The binder covers one face of an AsnC/Lrp transcription regulator's ligand binding domain: a sheet of strands, a loop at its edge and the tail of the chain. The binder itself is a helical minibinder of 91 residues. Every structure and outcome here is a computed prediction, and none has been measured in an experiment.

Target sequence: MAVHAYVLIRCEGGKMKQVVEQLRKKEHVVRANTVFGDYDIICRIKVSEMPSSFSVLRLEEVVVDEIQKIKGVLNTNTHIVTSMDPHLDQK

Starting binder: SRLERLARAFVDNVEEMLLGIKSESTRQALLYMRLKDIEDEFKDYPELKEEFMRLVAELFVERGFPRPVFPEEEGEDSVEAVSARAARRLQ

Predicted structure:
């Protein structure tokens, strides 16, 4: 079972294209797009771990160790998806 | 119904994410990205997709949000394009 999240990213001035390009190379990054407003990038990530209870922990590791470490990233804000997979509803 | 339950859960989760965002341009970009991602999950079930998206639109309007930009209405426009249009409307 996969856990998805949307990571909102603020970048150093002039760095958002470089950061987006680095994000798109990351294994867990599904897509990343520059935006206008109080954030510069919205990045969707997906983590699948066995057992699935480790997926949230792994998601935090991806944000801290991979995304926040990209040169030009100032800060991030992560929102976990709670209802993404309609075929898993058996009832 | 089961589909109505999924639509309510989706809208609830999106609203929670939007509460942390101040800029309308970033809010519209996130909303569009969420709609595009869920549309992809329904791509093999076009009748279900159409009904789900209709339910989602009704729920957003009932809750006092502006009608969202849906991927089918906008064609293949990018998240960046939606964000830029939202930013221009605030001028």
């Amino acid at each position: 079972m996969a856990v998805h999240a949307y990571v909102l990213i603020r970048c150093e001035g002039g760095k958002m294209k470089q950061v987006v390009e680095q994000l798109r190379k990351k294994e867990h990054v599904v897509r990343a797009n520059t935006v206008f407003g109080d954030y510069d990038i919205i990045c969707r990530i997906k983590v699948s771990e066995m057992p699935s209870s480790f997926s949230v922990l792994r998601l935090e590791e991806v944000v801290v160790d991979e995304i926040q470490k990209i040169k030009g990233v100032l800060n991030t804000n992560t929102h976990i998806v709670t209802s993404m997979d309609p075929h898993l509803d058996q009832k | 119904s089961r589909l109505e339950r999924l639509a309510r859960a989706f809208v609830d989760n999106v609203e929670e994410m939007l509460l942390g965002i101040k800029s309308e341009s970033t809010r519209q970009a996130l909303l569009y990205m969420r709609l595009k991602d869920i549309e992809d999950e329904f791509k093999d079930y076009p009748e279900l997709k159409e009904e789900f998206m209709r339910l989602v639109a009704e729920l957003f309007v009932e809750r006092g949000f502006p009608r969202p930009v849906f991927p089918e209405e906008e064609g293949e426009d990018s998240v960046e394009a939606v964000s830029a249009r939202a930013a221009r409307r605030l001028q």

Below, the target's residues are always identified as such, and all others belong to the binder. Each design is made from the best one so far, the working design, and compared with it.

What do N13->D and G20->S do to the starting binder? N13, in the first helix, hydrogen-bonds to target T82, while G20 has no steady contact. The design ranks higher and becomes the working design. D13 keeps that bond, adds one to the same residue's backbone and packs against target S83, whereas S20 only grazes the target. A carboxylate accepts hydrogen bonds well, which may explain the gain.

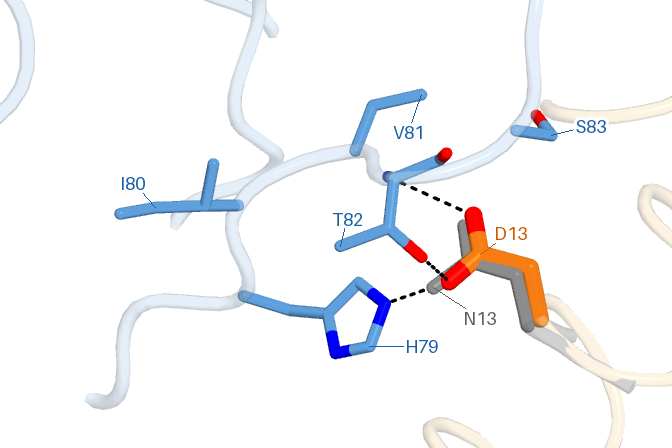
N13->D beside target H79 through S83, with the old side chain gray, the new one orange and the target's residues blue. Only one of the repeated predictions is pictured each time, with dashes for its possible hydrogen bonds; the text counts only contacts that most of the models share.

How do two phenylalanines, L6->F and R34->F, fare? L6 rests on target M84, and R34, in the second helix, on target Y6. Predicted binding is stronger, and both are kept. F34 still meets target Y6, and F6 only brushes target S83, but F10 now settles against target V81, S83 and M84. This added packing may outweigh losses elsewhere, including a hydrogen bond from D13.

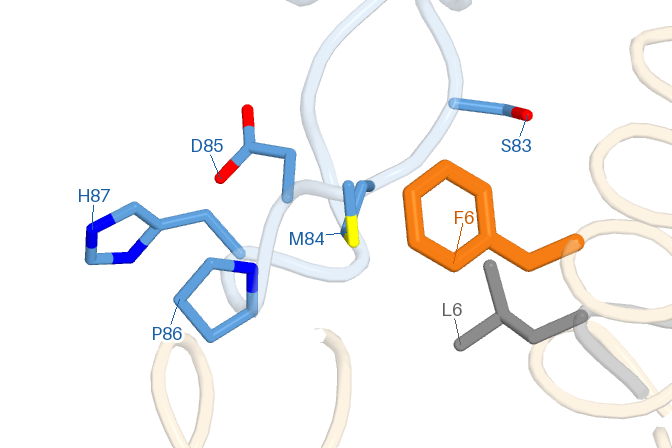
L6->F near target S83 through H87.

What about M17->S with L30->P? M17 lies across target Y6, L8 and H79, and L30 against target I42. The design ranks far lower, and the calculation cannot place it reliably. Serine probably leaves this largely hydrophobic patch uncovered, while proline may disrupt the second helix.

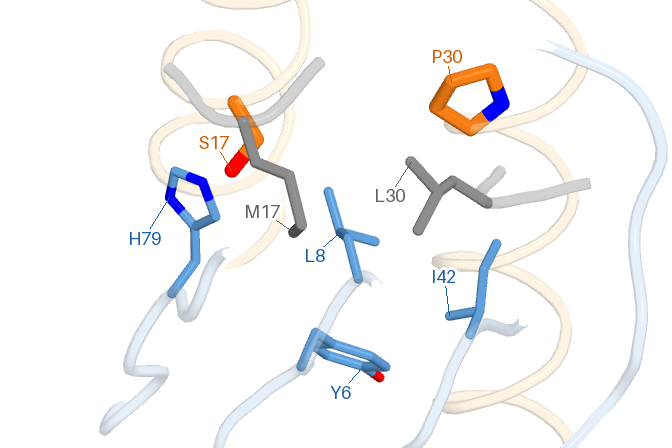
M17->S and L30->P, overlaid on the earlier pose, with target Y6, L8, I42 and H79.

How does the second helix respond to K36->D and D37->W? K36 sits near the like charge of target R31. D37 forms salt bridges with target R31 and R44 and hydrogen-bonds to target Y6. The pair is strongly disfavored by the calculation, and no dependable complex emerges. Removing a repulsion may count for little when a bulky, neutral ring displaces the acid between two arginines.

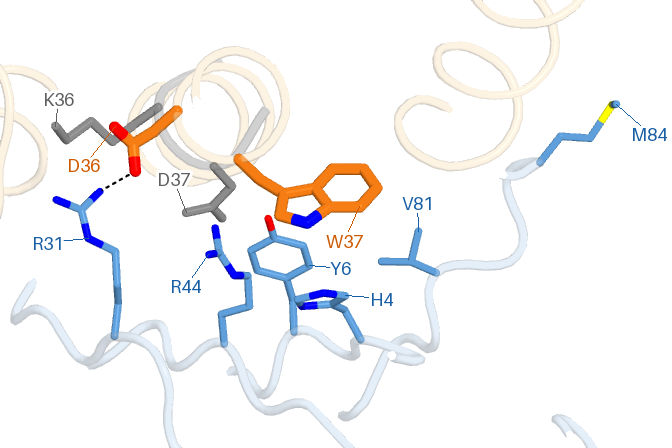
K36->D and D37->W near target Y6, R31 and R44.

What happens with F6->E and D37->Q? F6 lightly touches target S83, and D37 holds its arginine partners. Predicted binding is much weaker. E6 packs on target M84, and Q37 retains the hydrogen bond to target Y6 but neither salt bridge. The missing charge is a likely cause, even though D40 picks up target R44.

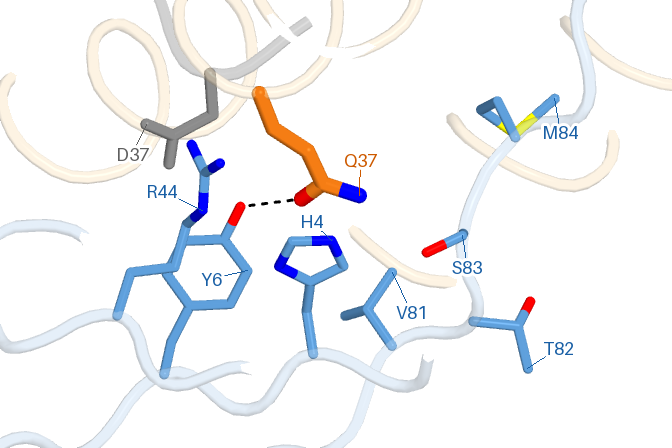
D37->Q with target H4, Y6 and R44.

Where do M17->V, L30->M, F34->V and K36->R lead? The first three positions cover target Y6, L8, I42 and H79 between them, and K36 is near target R31. This design comes out behind in the prediction. M30 spreads onto target Y6 and L8, and V34 still touches target Y6, but V17 reaches only target H79 and R36 preserves the repulsion. Shorter side chains may fill the patch less well.

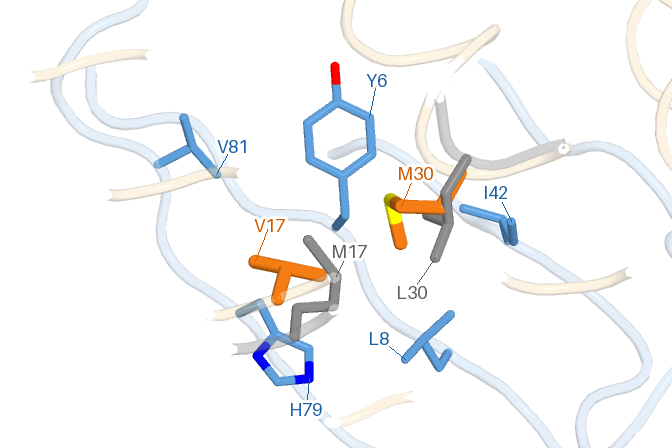
M17->V and L30->M with target Y6, L8, I42 and H79.

What comes of T26->I, F42->W, L48->E and E76->M? T26 hydrogen-bonds to the backbone of target F36 and D38. F42 lies along target M84 through P86, L48 touches target P86, and E76 has no steady partner. The design comes out ahead in the prediction, and all four are carried forward. I26 packs along the target's loop from V35 to Y39, and W42 hydrogen-bonds to the backbone of target M84, as phenylalanine's ring cannot. These two are the likeliest contributors, since E48 and M76 make no lasting contact.

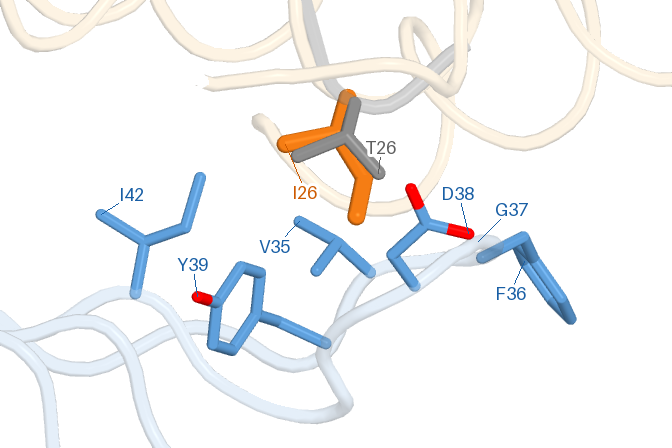
T26->I against target V35 through Y39 and I42.

What is the effect of D37->Q, D40->E, E80->Q and A87->D? D37 and D40 both pair with target R31. In the fourth helix, E80 pairs with target R24 and hydrogen-bonds to target N33 and T34, while A87 grazes target F36. The design ranks far lower, with no trustworthy binding arrangement. Neutralizing two acids that face arginines is a plausible reason.

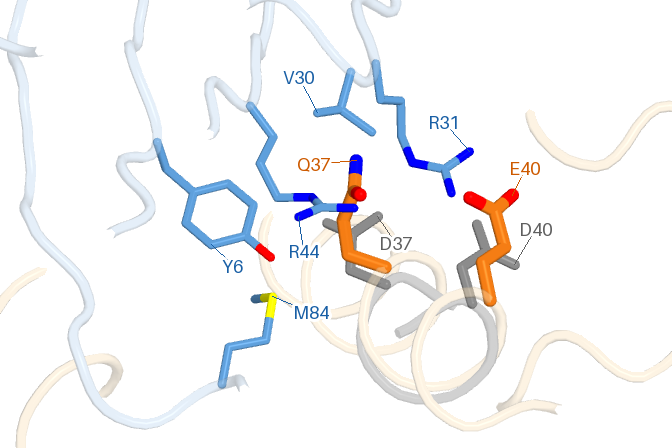
D37->Q and D40->E, overlaid on the earlier pose, near target Y6, R31 and R44.

How does the interface take K22->Y, S23->H, M33->W and S83->N? K22, S23 and S83 touch the target's V35 to D38 loop, and M33 lies among target Y6, R31, N33 and I42. The calculation disfavors the set. Y22 remains peripheral, H23 and N83 lose contact, and W33 no longer reaches target Y6 or I42. Small serines and a flexible methionine may simply fit better.

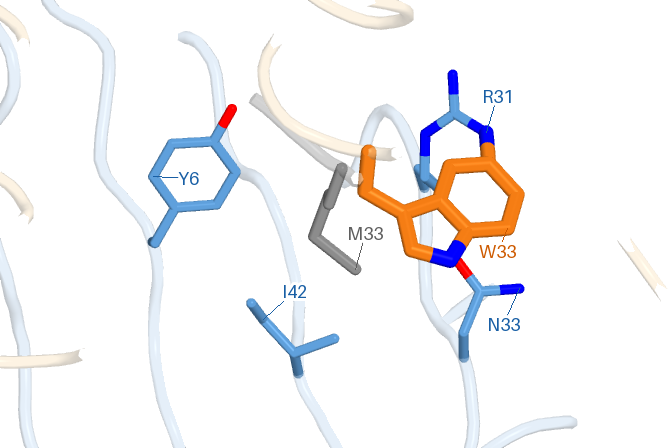
M33->W with target Y6, R31, N33 and I42.

What if the substitutions are F6->R, F10->K, M17->A and K36->L? F6 now rests on target L88, F10 on target V81, S83 and M84, and M17 on the sheet, while K36 skims target R31. Predicted binding is weaker. R6 gains a hydrogen bond to the backbone of target L88, but K10 keeps only target M84 and A17 only target H79. L36 stays marginal. Lost hydrophobic coverage probably dominates.

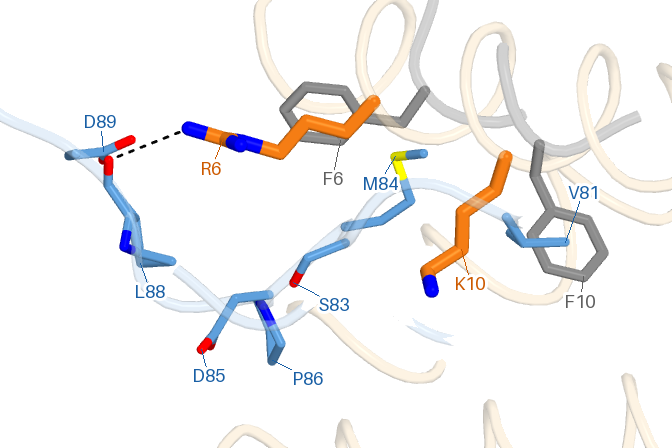
F6->R and F10->K near target V81, M84 and L88.

How does a design with M17->F, F34->V, E41->R and W42->I compare? M17 and F34 both touch target Y6. E41 forms salt bridges with target R44 and K46, though it is near target D85, and W42 bonds to the target's tail. It comes out far behind in the prediction. V34 still touches target Y6 but F17 does not, I42 loses the hydrogen bond, and R41 puts positive charge beside target R44. Turning attraction into repulsion likely contributes.

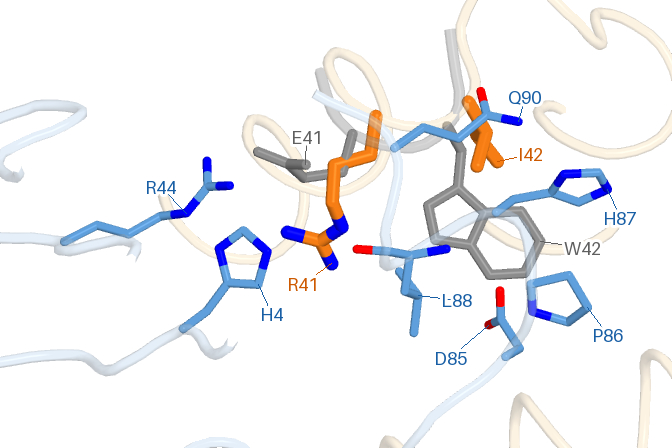
E41->R and W42->I near target R44, P86, H87 and L88.

What follows from F10->Q, I26->H, D37->W and W42->E? F10 and W42 cover the target's tail, I26 its loop, and D37 its arginines. Predicted binding is much weaker, and the binder's placement is uncertain. Three hydrophobic residues turn polar as the acid disappears, so no single cause can be picked out.

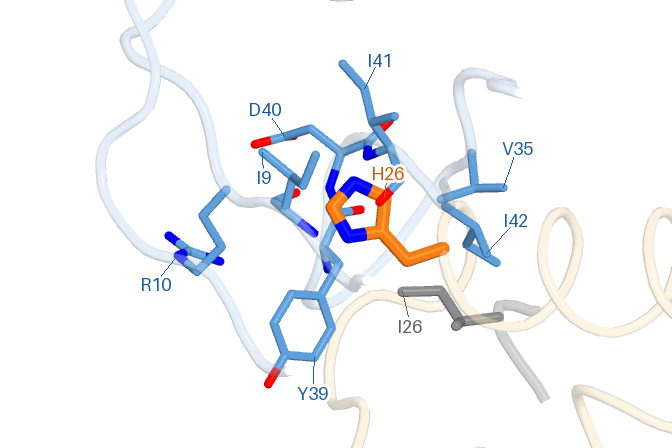
I26->H, overlaid on the earlier pose, near target V35, Y39 and I42.

What do D13->W, S23->Y, S83->L and A84->W bring? D13 hydrogen-bonds to target T82 and S83, and the other three sit against target V35 through D38. The design ranks lower. W13 finds new packing around target Y6 and H79 but gives up those bonds. Y23 and L83 lose their hydrogen bonds to the loop, and W84 loses contact. Extra bulk seems a poor exchange for close polar fits.

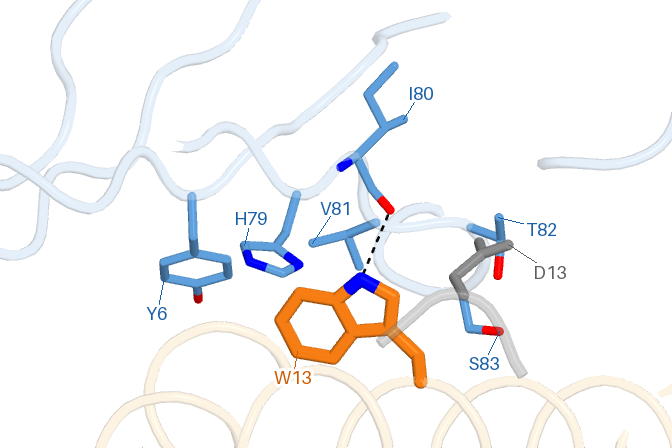
D13->W with target Y6 and H79 through S83.

And what of F6->L, D13->E, E41->F and V79->I? F6 touches target L88, D13 bonds to target T82 and S83, E41 pairs with target R44 and K46, and V79 meets target N33. The design is disfavored by the calculation. L6, E13 and I79 largely preserve the old contacts, whereas F41 packs against target H4 and the tail without salt bridges. Their loss is the likeliest explanation.

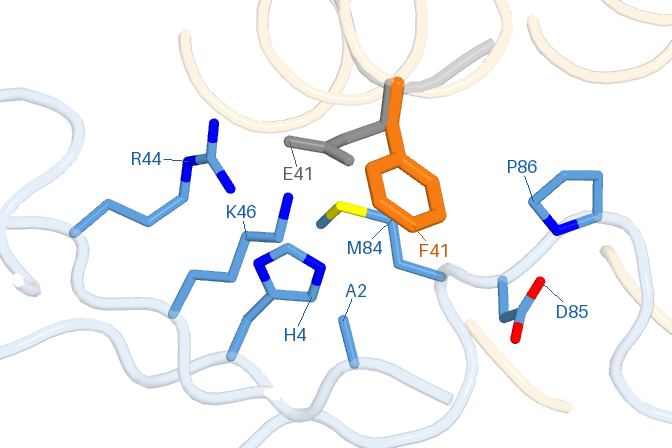
E41->F near target H4, R44, K46 and M84 through P86.

What difference do I26->A and K49->R make? I26 lines the target's loop, and K49, in the third helix, has no steady contact. The pair comes out behind in the prediction. A26 makes a backbone hydrogen bond with target F36 but loses the packing. Since R49 also stays clear of the target, the smaller residue at 26 is probably responsible.

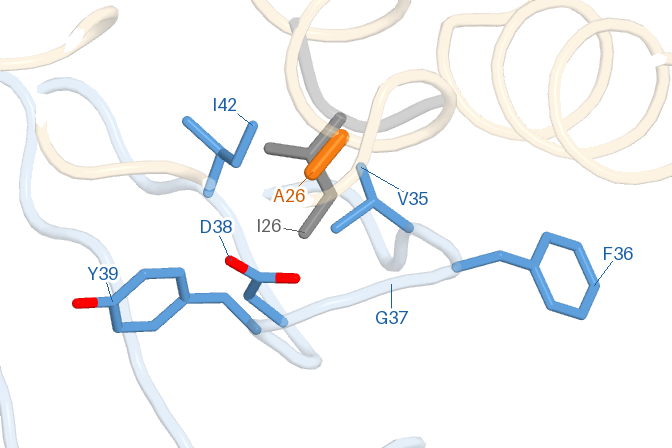
I26->A beside target V35 through Y39 and I42.

How do A9->P, L30->T, D37->E and E41->D turn out? A9 brushes target S83, L30 packs on target I42, and the two acids share target R44. The design ranks far lower and yields no credible complex. The charges are unchanged, so the acids' reach may matter, but a proline within a helix or a polar residue at 30 could equally be responsible.

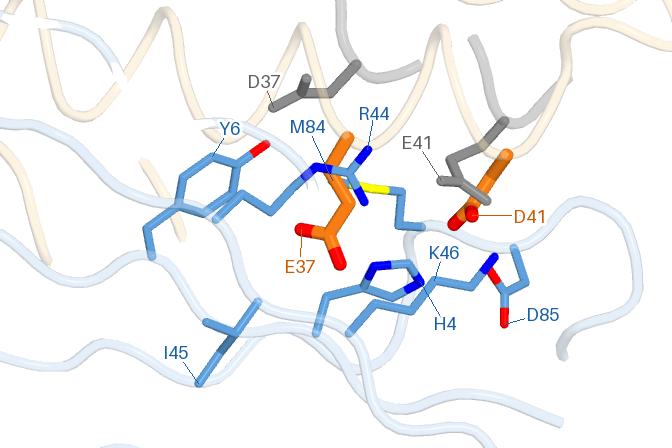
D37->E and E41->D, overlaid on the earlier pose, near target Y6, R44 and K46.

The best design overall carries N13->D, G20->S, L6->F, R34->F, T26->I, F42->W, L48->E and E76->M. It ranks far higher than the start, and its interface is predicted with confidence.

Final binder: SRLERFARAFVDDVEEMLLSIKSESIRQALLYMFLKDIEDEWKDYPEEKEEFMRLVAELFVERGFPRPVFPEEEGMDSVEAVSARAARRLQ

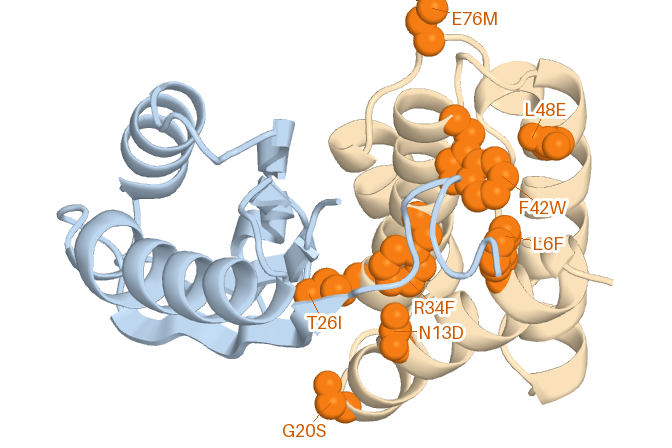
The whole final complex, with the target pale blue, the binder pale orange and side chains that differ from the start as orange spheres.

Because substitutions always come in groups, what this target wants is inferred from patterns. The predictions favor hydrophobic cover over target Y6, L8, I42 and H79, supplied by M17, L30, M33 and F34. They favor a large aliphatic residue at 26 against the target's loop, with small residues at 23, 83 and 84. Along the target's tail, they favor aromatics at 10 and 42 and a hydrogen-bonding acid at 13.

The target's basic residues appear to call for acids: D37 between target R31 and R44, and E41 by target R44 and K46, supported by D40 and E80. Every design that replaces D37 ranks far lower, and every one that replaces M17 or E41 also falls behind. The predictions argue against neutralizing or reversing those charges, shrinking the hydrophobic side chains, crowding the target's loop and putting proline inside the binding helices.